Client: A tryptophan, the bulkiest of amino acids, sits in a helix at the site on my target, a RES domain-containing protein. The binder is a nanobody.

Target: MPRVIPPRPLTVADLRGIGACPGGIWRFTASFGDSTLVAPSRDWMGAAYRSHLWSSDFGWAAGRLLPHDWSSIYFTVTQEAFDRLPCFDHDAGRRIRIAVFATLYAHHGAP

Starting binder: DVQLVESGGGLVQPGGSLRLSCAASESIPEEIGMAWYRQGPGEQRELVAVIFILGATFYADSVKGRFTISRDNAKNMVYLLMSNLRPEDTAVYYCNRDVNSPWGQGTQVTVSS

The two are predicted to dock like this:
């Protein structure tokens, strides 16, 4: 059972520690500066949607920031949500990736 | 901030069922995930189930196949339907949107013969 722990900011140092390339670091810093407190909130998810981050960055980060069991939850849940879309929609796909990432990060509580 | 109030707990026999309710003081956008947690006697609070955007779900292994999380956005409600209850499901159950948000008082579920 995953432990409930308080969330902490996701930082540039965390991203470097998991092997983010210079382009990925740039997209993060251009969007959030040195850190961001990931939250399942309209404010944070809206900022992430408008950010320089690619939609695929959220899956990349989930796969490396979360333990293997939790990263597989990201991909399974994201696919389940995609399957419920009535039609192909790039914007909905981006919103799904952000929402699932923010929810898992908030409930998991750790990079 | 949104207030969340848990209800529906009680005393049930093993094998029984209960439906827990989580009433929100205002609408919570569907894209914001909602979760149920529980805390047994002398234990840390643990995640039980999450409902994500578009109704995708996650369940802890110990409850998978027995519990169902759902939400009704028109009524500002999140539910946990618990079936085939076991003594180890005895706990105070809480709903929340993230662990930084204030916890409610929860609702007690007691499963005993």
């Amino acid at each position: 059972m995953p432990r409930v722990i308080p969330p902490r900011p996701l930082t540039v140092a965390d991203l470097r520690g998991i092997g983010a390339c210079p382009g990925g670091i740039w997209r993060f810093t251009a969007s959030f500066g040195d850190s961001t407190l990931v939250a399942p909130s309209r404010d944070w998810m809206g900022a992430a949607y408008r950010s320089h981050l690619w939609s695929s960055d959220f899956g990349w980060a989930a796969g490396r920031l979360l333990p293997h069991d939790w990263s597989s939850i990201y991909f399974t849940v994201t696919q389940e949500a995609f399957d419920r879309l009535p039609c192909f929609d790039h914007d909905a796909g981006r919103r799904i990736r952000i929402a699932v990432f923010a929810t898992l990060y908030a409930h998991h509580g750790a990079p | 901030d949104v207030q969340l109030v848990e209800s529906g707990g009680g005393l049930v026999q093993p094998g029984g069922s209960l439906r827990l309710s989580c009433a929100a003081s205002e609408s919570i956008p569907e894209e914001i995930g909602m979760a149920w947690y529980r805390q047994g006697p002398g234990e840390q609070r643990e995640l039980v189930a999450v409902i994500f955007i578009l109704g995708a779900t996650f369940y802890a292994d110990s409850v998978k196949g027995r519990f169902t999380i759902s939400r009704d956005n028109a009524k500002n409600m999140v539910y946990l339907l618990m079936s085939n209850l076991r003594p180890e499901d005895t706990a105070v159950y809480y709903c929340n949107r993230d662990v930084n948000s204030p916890w409610g008082q929860g609702t007690q579920v007691t499963v005993s013969s």

Consultant: Every structure and outcome here is computed rather than measured. Numbering is sequential along each chain, not by an antibody scheme. Replaced residues are always the binder's, and the residues they touch are the target's. The incumbent is the best design so far, initially your starting one.

Client: Take L54D/F58A/N100T. In CDR2, Leu54 lies against Ala81, Arg84, Leu85 and Ile96, and Phe58 against Ile73; in CDR3, Asn100 touches Pro7. My claim is that this candidate beats the incumbent. Do you agree?

Consultant: No, it is predicted to bind worse. It docks differently, with Asp54 making no lasting contact, Ala58 on Trp26, and Thr100 on Tyr49 and Arg94. Giving up two large hydrophobic side chains probably loosens the original fit.

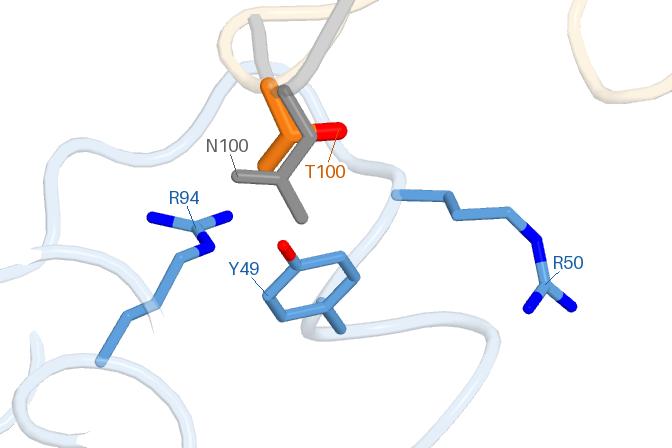
N100T near target Tyr49, Arg50 and Arg94, with the old binder laid onto the new pose; old side chains are gray, new ones orange and target residues blue. Dashes in these pictures mark polar contacts in a single prediction; the text goes by what most predictions agree on, which may be fewer bonds.

Client: Next is E31D/I32A/G33S, in CDR1. Glu31 forms a salt bridge with Arg42 and touches Met45, Ile32 rests on Pro40 and Ser41, and Gly33 grazes Thr103. Does the binder attach better afterward?

Consultant: No, it is predicted to attach less well. Ser33 hydrogen-bonds to Thr103, but Asp31 loses the salt bridge and Ala32 only brushes Pro40 and Met45. The lost packing may outweigh the new bond.

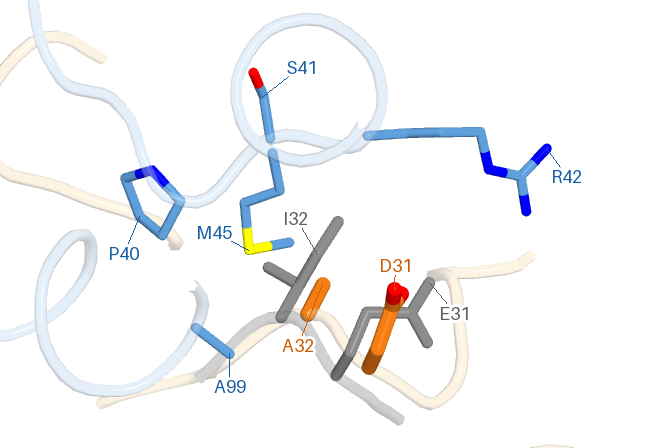
E31D and I32A beside target Pro40, Ser41, Arg42 and Met45.

Client: E31D/R97D alters Glu31, Arg42's partner, and CDR3's Arg97, which hydrogen-bonds to the Pro40 backbone and, through its own backbone, to His107. Does that improve or worsen binding?

Consultant: It worsens predicted binding greatly, and no reliable pose emerges. This docking arrangement may depend on Arg97's long reach to Pro40.

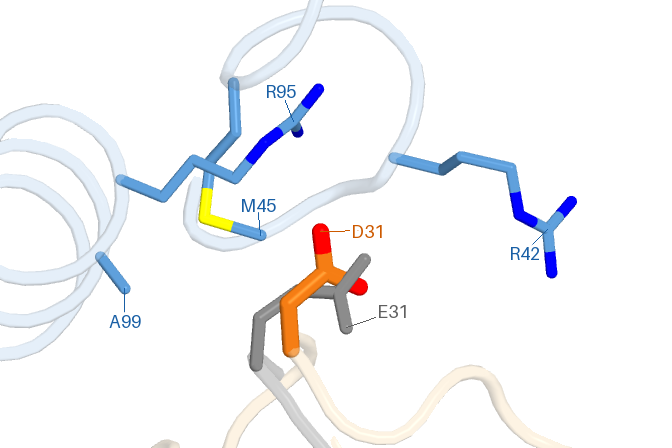
E31D with target Arg42, Met45, Arg95 and Ala99.

Client: E31D/S101G shortens the same glutamate and removes CDR3's Ser101 side chain, which has no regular contact. Would you keep it or drop it?

Consultant: Either way; predicted binding hardly shifts, so the incumbent stays. Asp31 merely skims Met45 and Ala99, and Gly101 stays clear. The Glu31 salt bridge seems dispensable, which points to the accompanying replacements in the previous two losses.

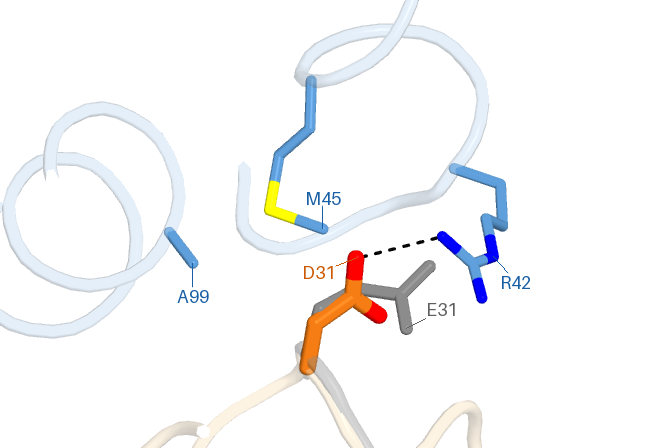
E31D near target Arg42, Met45 and Ala99.

Client: I53N/R97G replaces CDR2's Ile53, which sits on Ile96 and Ala99, and Arg97, with its bonds to Pro40 and His107. True or false: it no longer binds as well as the incumbent.

Consultant: True, it is predicted to bind far less well, with no trustworthy pose. Losing Arg97 again may be responsible, but the two replacements cannot be separated.

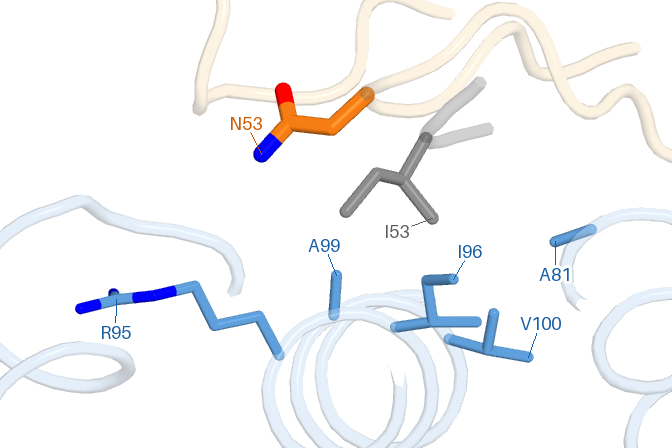
I53N among target Ala81, Ile96, Ala99 and Val100.

Client: Consider F52I/G55N in CDR2. Phe52 nestles among Val77, Val100, Thr103 and Leu104, and the Gly55 backbone hydrogen-bonds to Arg84. Does this bind more tightly?

Consultant: No, predicted binding is much weaker. Asn55 keeps the backbone bond, while Ile52 touches Ala99, Val100 and Thr103 but misses Val77 and Leu104. A smaller, branched side chain probably cannot span the hydrophobic surface between these helices.

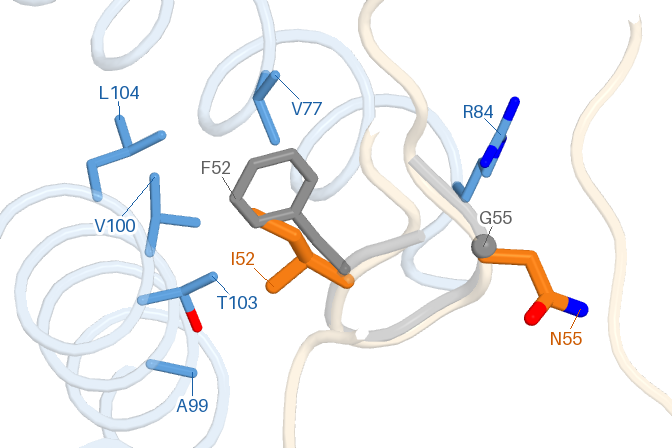
F52I and G55N with target Val77, Arg84, Val100, Thr103 and Leu104.

Client: E31D/I53D/S101G changes Glu31 at Arg42, Ile53 at Ile96 and Ala99, and the unengaged Ser101. I claim it is a better binder. Agree or disagree?

Consultant: Agree, it is predicted to bind better and becomes the incumbent. The pose shifts. Asp31 now forms a salt bridge with Arg95, and the binder's framework meets the target's N-terminal stretch, with Tyr37 on Ile5 and Arg45 hydrogen-bonded to the Arg3 backbone. Binder residues Pro29, Ile32 and Leu47 leave Arg42, Pro40 and Trp70, respectively.

E31D/S101G alone is neutral, so I53D makes the difference in this combination. Since Asp53 only grazes Ala81, it probably helps by letting the binder reseat.

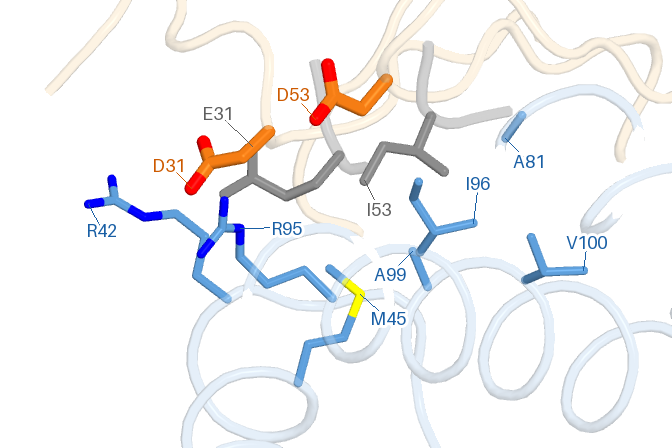
E31D and I53D with target Arg42, Ala81, Arg95 and Ile96.

Client: From that incumbent comes D31R/F52Y/A56T. Asp31 pairs with Arg95, Phe52 now covers Val77, Ala99, Val100 and Thr103, and CDR2's Ala56 meets Val77, Glu80 and Ala81. Does it attach better?

Consultant: No, far less well by prediction, and without a dependable pose. Arg31 would face a like charge, while the tyrosine hydroxyl and larger threonine may crowd a close fit.

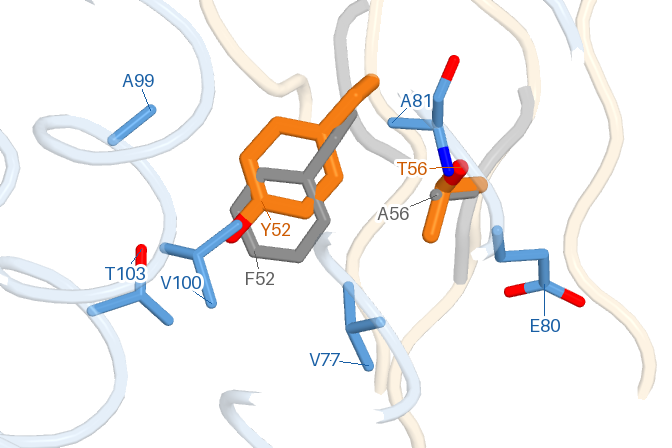
F52Y and A56T laid onto the earlier pose, near target Val77, Glu80, Ala81 and Val100.

Client: In I32D/F52L/L54M, Ile32 has no lasting contact, Phe52 has its hydrophobic patch, and Leu54 touches Ala81 and Leu85, its backbone bonded to Arg84. Is binding improved or worsened?

Consultant: The prediction worsens sharply. Met54 preserves those contacts and Asp32 brushes Arg42, but Leu52 makes only glancing contact with Val77, Ala81 and Val100. The binder's Phe58 moves from Trp70 toward Val77 and Thr103, suggesting that leucine underfills the patch.

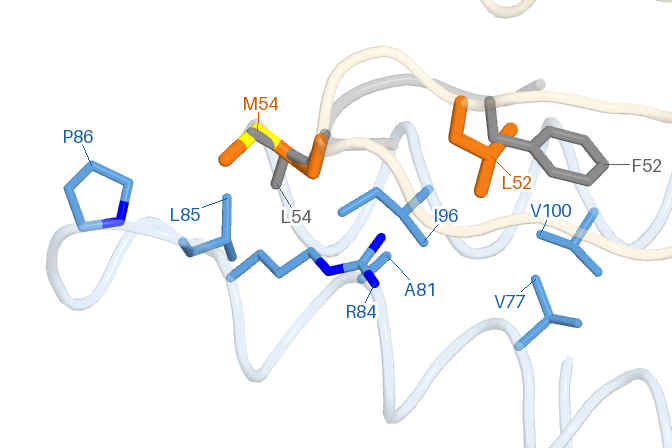
L54M and F52L with target Val77, Ala81, Arg84, Leu85 and Val100.

Client: What about G33S/R97D? Gly33 has no stable contact, and Arg97 now lies close to Arg42. Keep or drop?

Consultant: Keep it; predicted binding improves, making this the incumbent. Asp97 forms a salt bridge with Arg42, as does the binder's Asp98, while Ser33 just grazes Ala99. Turning repulsion into attraction is the likely gain, though R97D is not isolated. It also appears in an earlier loss, but there Arg97 had bonds to give up, so its value seems to depend on the pose.

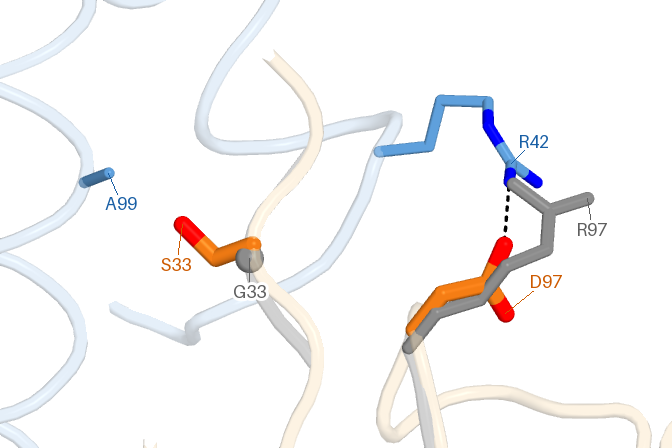
R97D and G33S with target Arg42 and Ala99.

Client: S33W/F52D replaces Ser33, lightly touching Ala99, and Phe52, on Val77, Ala99, Val100 and Thr103. True or false: it falls short of the new incumbent.

Consultant: True, and by a wide predicted margin, with no credible pose. Burying a charge among nonpolar side chains is costly, and tryptophan may not fit at position 33.

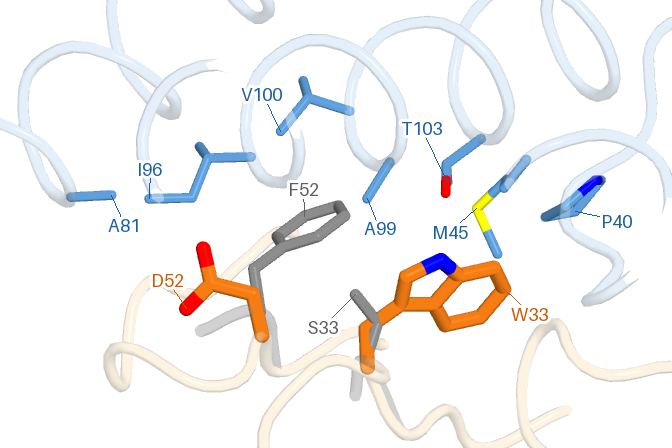
F52D and S33W laid onto the earlier pose, near target Met45, Ala99, Val100 and Thr103.

Client: F52S/T57K changes that same phenylalanine and CDR2's Thr57, which skims Val77 and Glu80. Is binding tighter?

Consultant: No, it is expected to be much weaker, and the pose is unresolved. Lysine might in principle pair with Glu80, but serine would leave the hydrophobic patch largely uncovered.

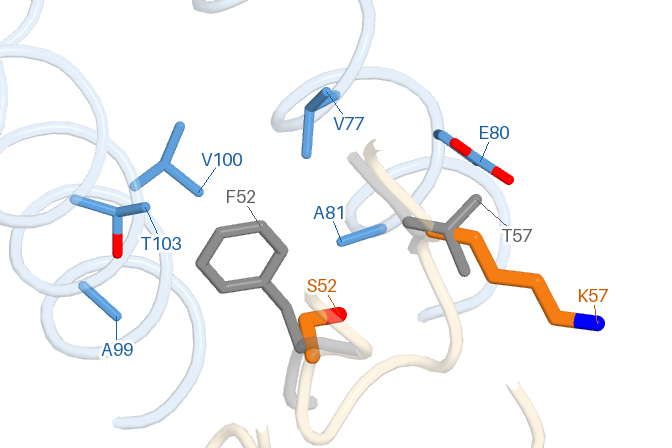
F52S and T57K laid onto the earlier pose, near target Val77, Glu80 and Val100.

Client: In D53N/D98S, Asp53 brushes Ala81 and Ile96. Asp98 lies against Ser41 and holds Arg42 by both a salt bridge and a hydrogen bond to its backbone. I claim this beats the incumbent. Agreed?

Consultant: No, it is predicted to bind far worse and finds no convincing pose. Both replacements remove a negative charge. Asp98's hold on Arg42 is the more evident loss, though Asp53 may matter too.

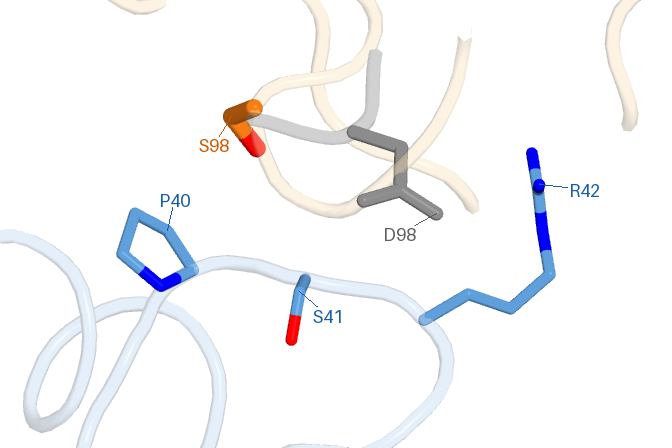
D98S laid onto the earlier pose, beside target Pro40, Ser41 and Arg42.

Client: With D31N/A56P/F58H, Asp31 starts paired with Arg95, Ala56 against Val77, Glu80 and Ala81, and Phe58 against Trp70, Ile73 and Leu104. Does the candidate attach better?

Consultant: No, it is modelled to attach much less well. Asn31 disengages, Pro56 trades Val77 for Arg84, and the binder's Leu54 stops packing against Arg84. His58 keeps the same neighbours but is more polar. The lost salt bridge, a stiffened loop and a poorer hydrophobic match could each contribute.

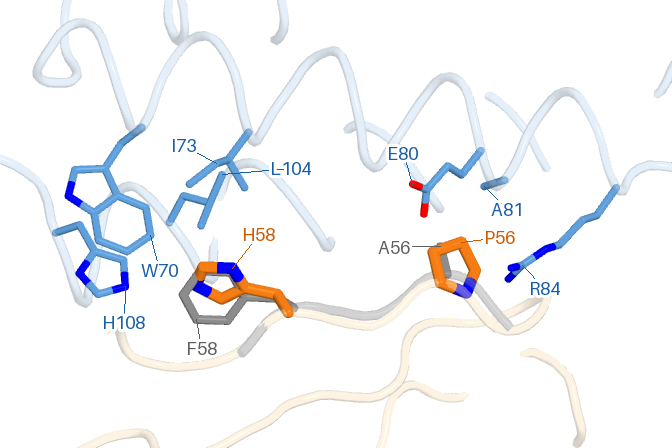
A56P and F58H with target Trp70, Ile73, Glu80, Arg84 and Leu104.

Client: G55H/N100V replaces Gly55, bonded through its backbone to Arg84, and Asn100, which grazes Ser41. Does it help or harm binding?

Consultant: It harms predicted binding badly. His55 retains the bond, Val100 reaches Pro7, and a few contacts appear elsewhere. However, the binder's Arg45 loses Ile5 and its bond to Arg3, and Leu54 loses its packing on Arg84. The contacts don't clearly explain so large a drop; the loop may need glycine's backbone freedom.

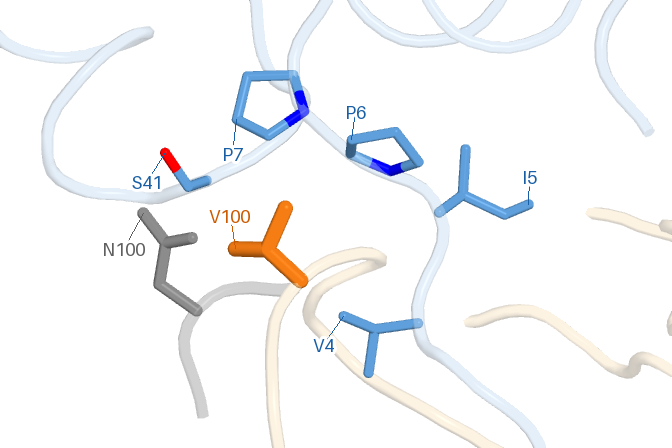
N100V near target Ile5, Pro7 and Ser41.

Client: S33Y/F52N/T57I alters Ser33 by Ala99, Phe52 on its patch, and Thr57 by Val77 and Glu80. Would you keep or drop it?

Consultant: Drop it; predicted binding suffers severely and no pose is reliable. Polar asparagine is probably a poor substitute for the ring, and added bulk nearby evidently does not compensate.

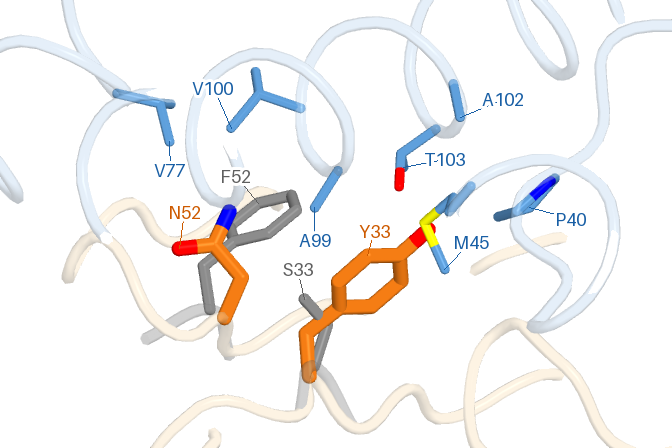
F52N and S33Y laid onto the earlier pose, near target Val77, Ala99, Val100 and Thr103.

Client: D98W/N100L replaces Asp98, which grips Arg42, and Asn100, which brushes Ser41. True or false: it binds less well than the incumbent.

Consultant: True, far less well in the prediction, with no well-defined pose. Neither hydrophobic side chain can supply the charge pairing that Arg42 seems to favor.

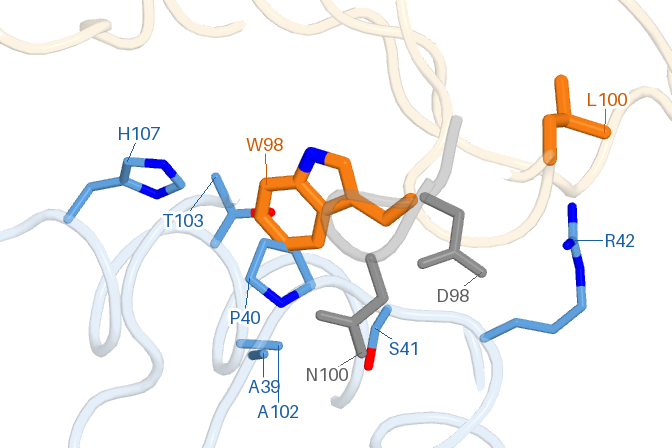
D98W and N100L laid onto the earlier pose, near target Pro40, Ser41 and Arg42.

Client: F52W/L54N/D98N changes Phe52 on its patch, Leu54 on Ala81, Arg84 and Leu85, and Asp98 at Arg42. Does it bind more tightly?

Consultant: No, computed binding is far weaker, and the pose is uncertain. Tryptophan may be too large, Asn54 too polar and Asn98 short of a charge, but their effects cannot be disentangled.

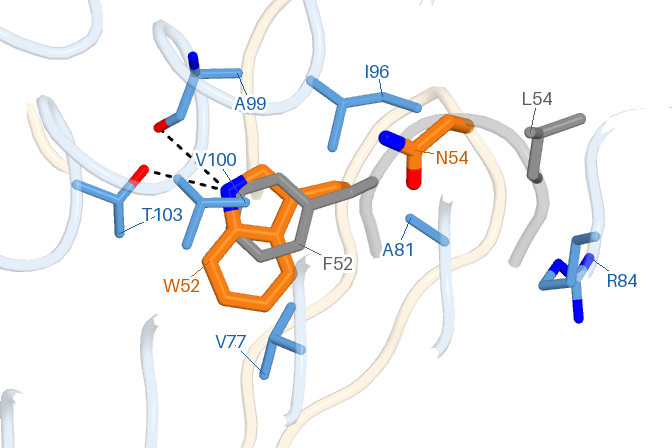
F52W and L54N with target Val77, Ala81, Arg84, Ile96 and Val100.

Client: Which design comes out best overall?

Consultant: The one carrying E31D/G33S/I53D/R97D/S101G. It is predicted to bind far better than the start, with a confidently modelled interface.

Final binder: DVQLVESGGGLVQPGGSLRLSCAASESIPEDISMAWYRQGPGEQRELVAVIFDLGATFYADSVKGRFTISRDNAKNMVYLLMSNLRPEDTAVYYCNDDVNGPWGQGTQVTVSS

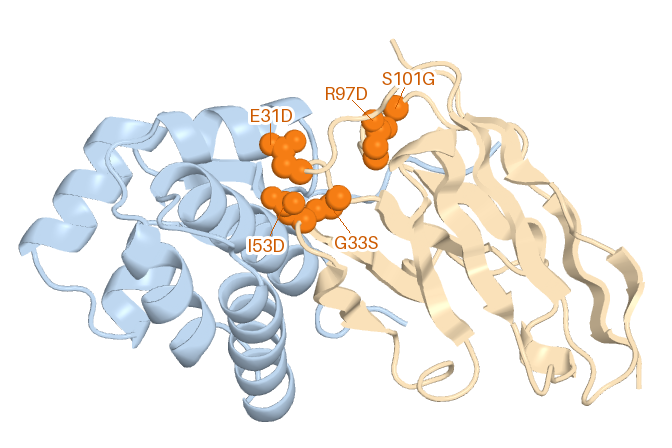
The final complex, with the target pale blue, the binder pale orange and side chains that differ from the start as orange spheres.

Client: So what does this target want from a binder?

Consultant: The predictions favor a hydrophobic CDR2 core with acidic partners for nearby arginines. Binder Phe52 covers target Val77, Ala99, Val100 and Thr103, Phe58 meets Trp70, Ile73 and Leu104, and Leu54 lies on Ala81, Arg84 and Leu85. Small residues suit binder positions 55 and 56, where the Gly55 backbone bonds to Arg84.

Binder Asp31 pairs with target Arg95, and Asp97 and Asp98 with Arg42, while Asp53 seems to enable this pose. The framework contributes too, with Tyr37 on the target's His107 and Ile5, and Arg45 along its N-terminus.

The predictions disfavor positive charge facing those arginines, removing the aspartates, polar side chains in the core and bulk at position 33. Every candidate replacing Phe52 fares far worse, even with another aromatic. Those replacements always come with others, so the case for each position rests on recurring patterns rather than isolated tests.